Mutations in a minibinder against an Algiphilus flavodoxin domain-containing protein

The target is a flavodoxin domain-containing protein from Algiphilus sp.

Target sequence: MPTALILYASTHGQTEKIAGYMAGRLRAQGVGARALDVQAAELPQRWAEIDGLYTGGSLYVRRFQRALDAFIRQHRVALNAHPNAVFFSVSASAANAPGREAVAALVDAYLASVGWRPKKCVHFAGAVKYPRYGPLTRWMMQRISRKEGGGVDTHCIYEYTDWGAVDELLRRHTPR

Starting binder: QYEPLVLGDSADARRLGAAAYDVVRSKHDPEAKARALARYLEIADQIGGEYFDQTLAYFFRYGVFDNE

Predicted structure:
């Protein structure tokens, strides 16, 4: 049975939701898939034996979580050596083509800075979950959303995720 | 321990930079942070978006979002 490992960092739940969806779709295809937070107490250690390796996180206020950054730097050699390693980003800005292009450029620079060159890099639209934010994050996300034409009602959650795009990644990169 | 935020020489740039610095240096005191944040947000709304990206990078550098 082919195996997959989806390692993620999530701040407000959307990246966790996408990772869980990925694992469920892969399991439906007969893949032994697990989705784990990068801070989980026990992570699998023998990644070379994993057929599909997916690592990703949320791009909040133009930065990835410190836990993701620490994880990638710690495991850079293994990530670079893996024949099927995929990086995925999750951000509200990726909900439209100009925003996705800007996210792609930012992620390329980030991956270069940490010294990881994944085999494939994809950028998923995330969500803006205003009720879950602290006051500064809420204010800044509203201003960013206003500039990008997104949702600005701070009593709402705006989910931009294109689940078809997630399915397409998995179809193209089905572990064997 | 935190560097002041220098945005420029105009009165607006100085006011906003000083307000952002107060947010950073009070981030561990909930009541002081709330006051500094209220002042910062009022000034930022008056000025508009001119310094938004610089201020965002400053808050991220000093971990302001780590506690939200």
């Amino acid at each position: 049975m082919p195996t997959a490992l989806i390692l993620y960092a999530s701040t407000h739940g959307q990246t966790e939701k996408i990772a869980g969806y990925m694992a469920g779709r892969l399991r439906a295809q007969g893949v032994g898939a697990r989705a784990l937070d990068v801070q989980a107490a026990e992570l699998p250690q023998r990644w070379a034996e994993i057929d599909g390796l997916y690592t990703g996180g949320s791009l909040y206020v133009r930065r990835f979580q410190r836990a993701l950054d620490a994880f990638i730097r710690q495991h850079r050699v293994a990530l670079n050596a893996h024949p099927n390693a995929v990086f995925f980003s999750v951000s509200a800005s990726a909900a439209n083509a100009p925003g996705r292009e800007a996210v792609a450029a930012l992620v390329d620079a980030y991956l270069a800075s940490v010294g990881w060159r994944p085999k494939k890099c994809v950028h998923f639209a995330g969500a803006v979950k205003y009720p879950r934010y602290g006051p500064l994050t809420r204010w800044m996300m509203q201003r960013i959303s206003r500039k990008e034409g997104g949702g600005v009602d701070t009593h709402c959650i705006y989910e931009y995720t294109d689940w078809g795009a997630v399915d397409e990644l998995l179809r193209r990169h089905t572990p064997r | 321990q935190y560097e002041p935020l220098v945005l420029g020489d105009s009165a607006d740039a100085r006011r906003l930079g000083a307000a952002a610095y107060d947010v950073v240096r009070s981030k561990h005191d909930p009541e002081a942070k709330a006051r500094a944040l209220a002042r910062y947000l009022e000034i930022a709304d008056q000025i508009g978006g001119e310094y938004f990206d610089q201020t965002l990078a400053y808050f991220f550098r000093y971990g302001v979002f780590d506690n939200e």

Every structure and effect described here is a computed prediction, not a measurement.

In terms of predicted binding, Y40G/F59Y makes the binder inferior to the starting design, our initial reference. The binder's Tyr40 originally rests against target Trp139, and its Phe59 against target Leu136 and Met140. The variant cannot be placed reliably on the target. Putting glycine in a helix or a hydroxyl on a nonpolar patch could each be responsible.

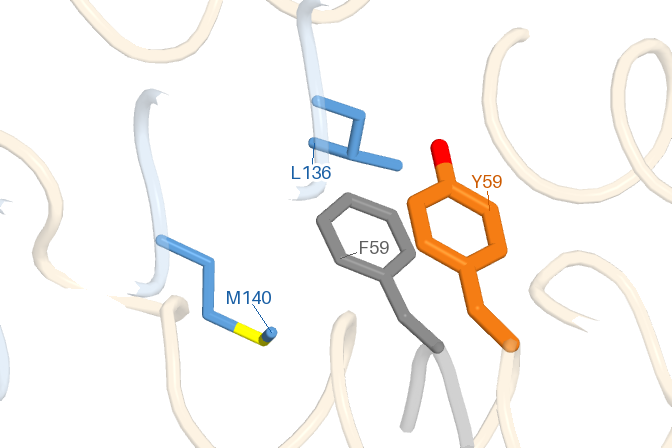
F59Y beside target Leu136 and Met140, with the old side chain gray, the new one orange and target residues blue. Here and below, any dashes link polar atoms that lie close in one sampled model; the description keeps to bonds found in a majority of the models.

Compared with the reference, E68K produces looser predicted binding. The binder's Glu68 lies against target Gly134 and Leu136, hydrogen bonding to the backbone of Leu136 and Thr137 and to the Thr137 side chain. Lysine's side chain cannot accept hydrogen bonds, which may matter, but there is no dependable complex to inspect.

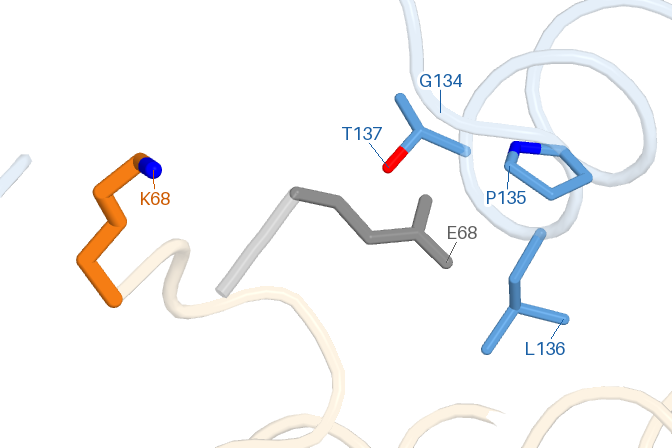
E68K overlaid on the reference pose, near target Gly134, Leu136 and Thr137.

Were the binder to take on L56F, the expected result would be no real change in binding. Phenylalanine keeps leucine's contacts with target Val61 and Met140 and also reaches Arg63, while binder Asp45 loses its salt bridge to target Arg143. Gain and loss may cancel, and Leu56 stays.

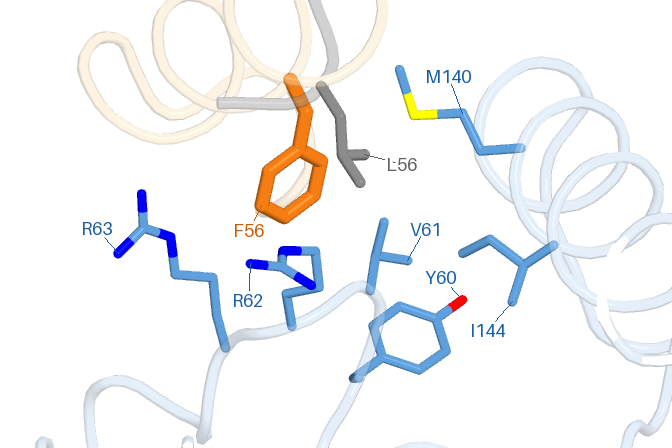
L56F with target Val61, Arg63 and Met140.

For binding the target, E68T is predicted to be inferior to the reference. Threonine may be too short to make glutamate's hydrogen bonds with target Leu136 and Thr137, although the variant's placement is too uncertain to check.

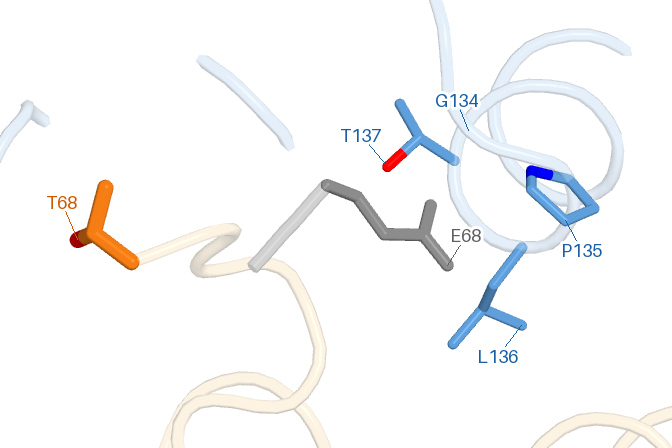
E68T overlaid on the reference pose, near target Leu136 and Thr137.

Set against the reference, Y40M gives tighter computed binding and is carried forward. The contacts do not readily explain why. Methionine only grazes target Trp139, where tyrosine packs properly. Binder Ile is not yet involved here: Leu41 gains contact with target Pro135, but the binder loses its Asp45 salt bridge and Glu68's hydrogen bonds to the target backbone.

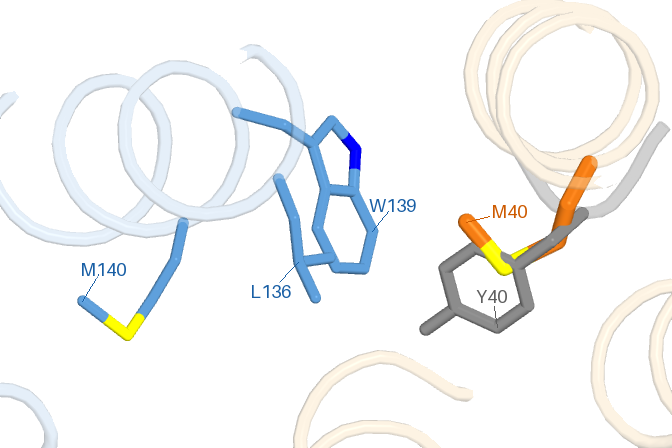
Y40M with target Leu136, Trp139 and Met140.

Adding F52W/E68K would bring a large predicted loss of binding. In the reference, binder Phe52 nestles among target Trp139, Met140, Arg143 and Ile144, and binder Glu68 hydrogen bonds to target Thr137. The variant has no convincing bound arrangement. Tryptophan may crowd its site, but E68K is already unfavorable alone, so the blame cannot be divided.

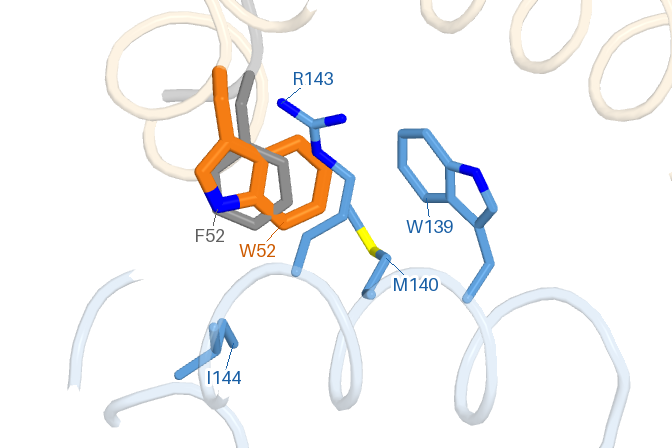
F52W among target Trp139, Met140, Arg143 and Ile144.

In modelled binding, L56P leaves the binder far inferior to the reference. Its Leu56 sits in the third helix and touches target Met140, whereas the variant finds no reliable fit. Since phenylalanine is tolerated here, the likely problem is that proline, lacking a backbone NH, disrupts the helix.

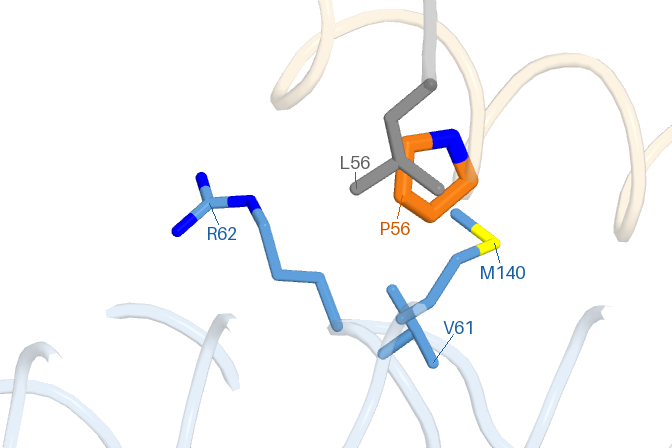
L56P near target Val61, Arg62 and Met140.

Relative to the reference, T55W/D66L produces looser predicted binding. Binder Thr55 hardly reaches target Trp139, while tryptophan lies against both it and Leu136. Leucine at 66, however, gives up aspartate's salt bridge to target Arg66. Binder Leu56 picks up target Val61, but binder Leu41 leaves target Pro135 and binder Phe52 leaves target Trp139 and Arg143. Either the lost charge or displacement by the bulky ring could outweigh the new packing.

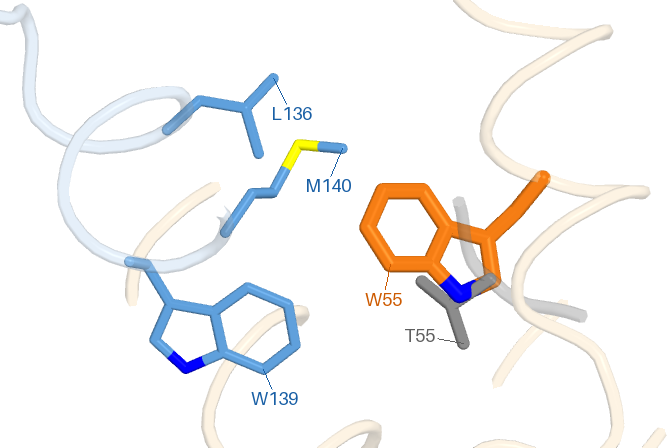
T55W with target Leu136, Trp139 and Met140.

If the binder took on E68F, binding would be expected to stay about the same. Glutamate's hydrogen bond to target Thr137 gives way to ring packing against target Tyr60 and Arg63, plus a hydrogen bond from the binder backbone to target Arg66. Binder Asp66 loses its salt bridge to that arginine. The tail apparently finds a comparable resting place, and Glu68 is kept.

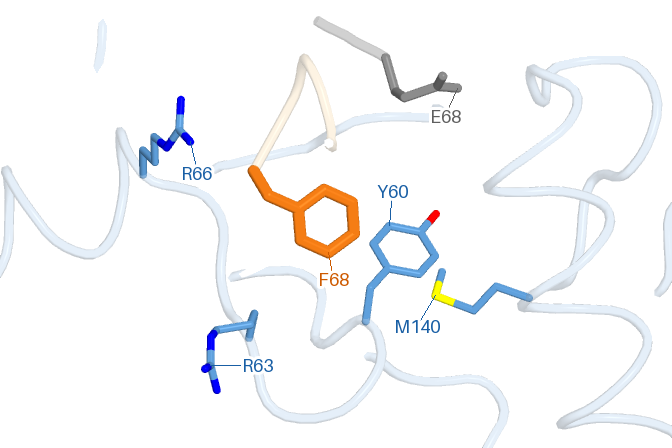
E68F near target Tyr60, Arg63 and Arg66, with the reference binder overlaid on the new pose.

As a partner for the target, the H28F/E68M variant is predicted to be far inferior to the reference. Binder His28, in a loop, has no consistent target contact, while Glu68 bonds to target Thr137. With no trustworthy complex, losing that bond cannot be separated from a possible effect of Phe28 on the binder's fold.

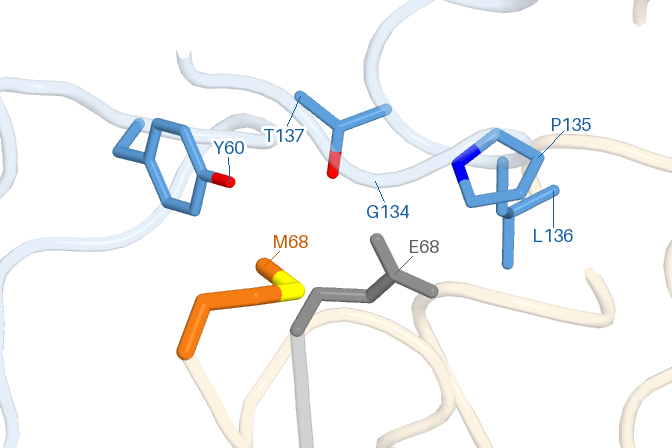
E68M overlaid on the reference pose, near target Tyr60, Leu136 and Thr137.

F59W/V64F yields much looser computed binding than the reference. Binder Phe59 leans on target Leu136, which binder Val64 only brushes. Enlarging both around the same leucine may overcrowd it, though the variant's contacts cannot be resolved.

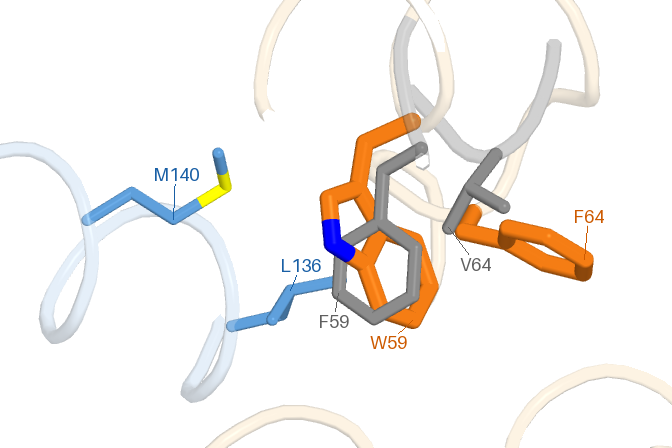
F59W/V64F with target Leu136 and Met140.

With F59Y alone, the predicted result would be a large loss of binding. Binder Phe59 covers target Leu136, and adding just a hydroxyl leaves no well-defined complex. Burying a polar group on this greasy surface is probably costly, which could also account for the Y40G/F59Y result.

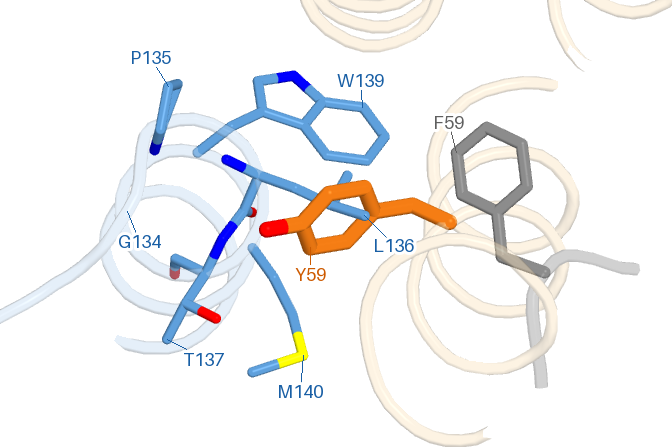
F59Y overlaid on the reference pose, near target Leu136, Trp139 and Met140.

In predicted binding, L41I/G49D makes the binder superior, and this variant becomes the reference. Isoleucine keeps leucine's contact with target Trp139 but drops Pro135. In the binder's loop, Gly49 scarcely meets target Arg143, whereas aspartate forms a salt bridge with it. Binder Asp45 regains its own bridge there, and binder Met40 and Val64 settle against target Trp139 and Leu136 respectively, although binder Asp66 loses its bridge to target Arg66. Charge pairing is a plausible cause, but neither mutation is tested alone.

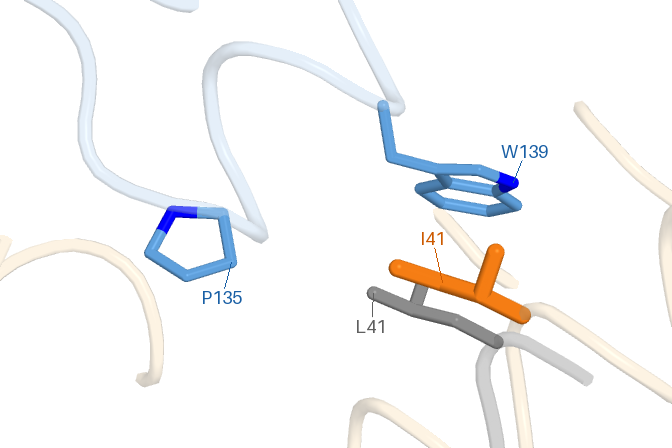
L41I with target Pro135 and Trp139.

Compared with this reference, D45N produces roughly equivalent modelled binding. The salt bridge to target Arg143 becomes a hydrogen bond, and binder Val64 and Glu68 lose contact with target Leu136 and Gly134 respectively. A neutral partner may suffice because binder Asp49 also serves that arginine. Asp45 stays.

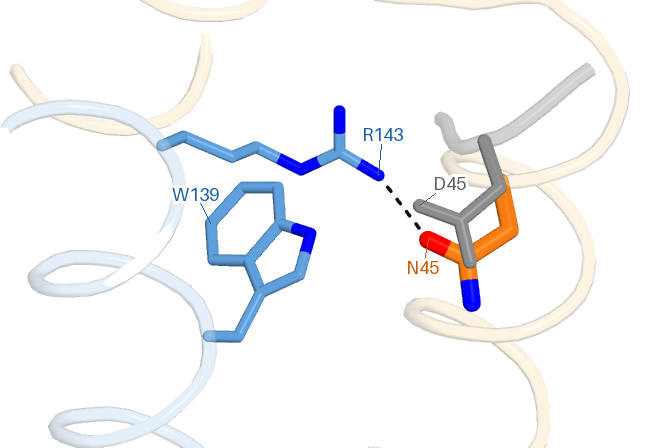
D45N with target Trp139 and Arg143.

Were E68Q introduced, no appreciable change in binding would be predicted. In the current reference, binder Glu68 touches target Gly134 and Leu136 and bonds to both the backbone and side chain of Thr137. Glutamine instead hydrogen bonds to target Tyr60 and Thr137, suggesting that the charge is dispensable. The reference is unchanged.

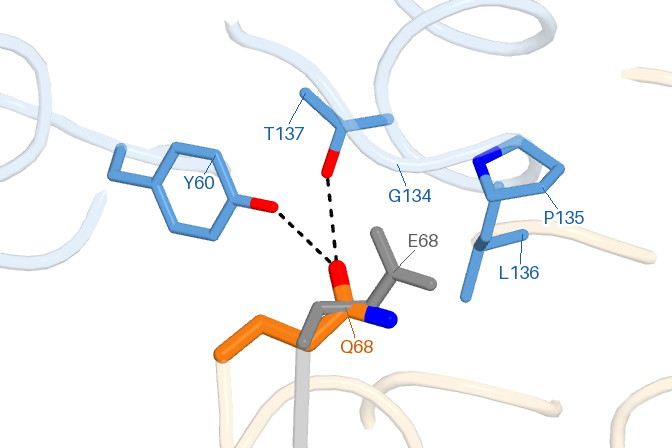
E68Q with target Tyr60, Leu136 and Thr137.

For target binding, D49G/L56F is computed to be inferior to the reference. Glycine removes the Asp49 salt bridge to target Arg143, while phenylalanine adds target Val61 and Arg62 to leucine's Met140 contact, and binder Phe60 loses target Val61. Polar contacts gained by binder Asp45, Asp66 and Glu68 evidently do not compensate. Because L56F is neutral in the starting design, losing Asp49 is the likelier cause, though the backgrounds differ.

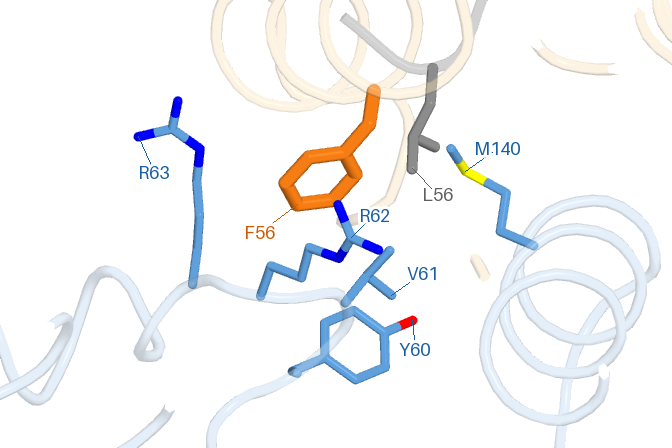
L56F with target Val61, Arg62 and Met140.

Next to the reference, F60N produces tighter predicted binding and is kept. Binder Phe60 rests on target Val61 and Arg62, whereas asparagine hydrogen bonds to the Val61 backbone and both bonds to and lies against Arg63. Binder Asp53 also gains a salt bridge to target Arg62, and binder Leu56 reaches target Val61 and Arg62. A small polar side chain seems to suit this arginine-rich loop and may let its neighbors approach.

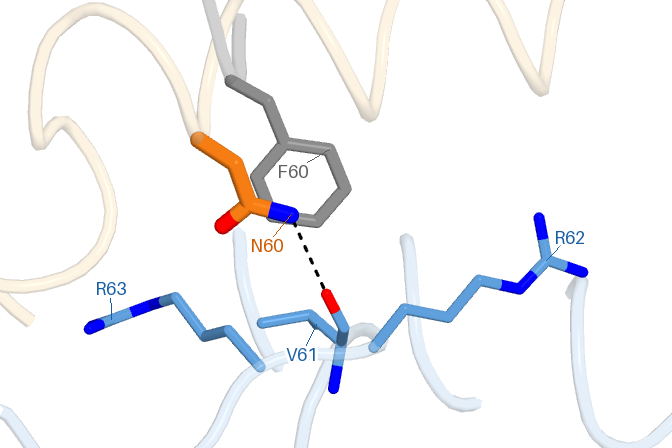
F60N with target Val61, Arg62 and Arg63.

The best design overall carries Y40M/L41I/G49D/F60N. It is predicted to bind far better than the start, with a confidently modelled interface.

Final binder: QYEPLVLGDSADARRLGAAAYDVVRSKHDPEAKARALARMIEIADQIGDEYFDQTLAYFNRYGVFDNE

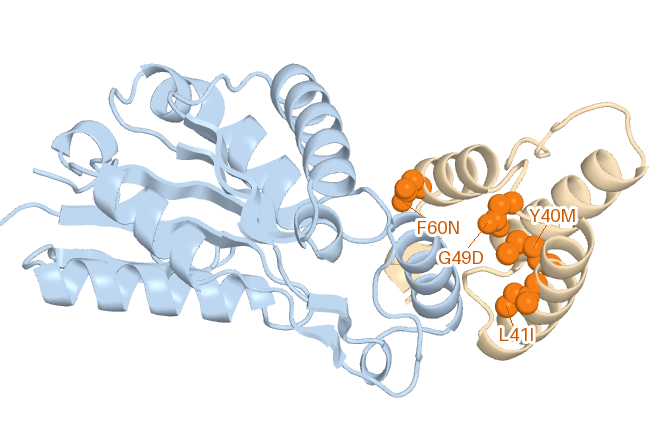
The final complex, with the target pale blue, the binder pale orange and the side chains that differ from the start as orange spheres.

The predictions favor a nonpolar center over target Pro135, Leu136, Trp139, Met140 and Ile144, extending to Val61. The binder supplies it with Leu37, Met40, Ile41 and Ala44 on its second helix, Phe52, Leu56 and Phe59 on its third, and Val64 and Phe65 in its tail.

Around that center, they favor acidic and polar partners for the target's basic rim. Binder Asp45 and Asp49 pair with target Arg143, binder Asp53 with target Arg62 and Lys147, and binder Asp66 with target Arg63 and Arg66. On the binder, asparagine is preferred to phenylalanine at 60 and is acceptable at 45. Position 68 takes glutamate or glutamine for hydrogen bonding to target Thr137, or phenylalanine packed at a different spot.

The binder changes they argue against are tyrosine at 59, proline at 56, and lysine or threonine at 68. Tryptophan at 52, 55 or 59 and removal of the acids at 49 or 66 also look risky, although that evidence comes only from paired mutations.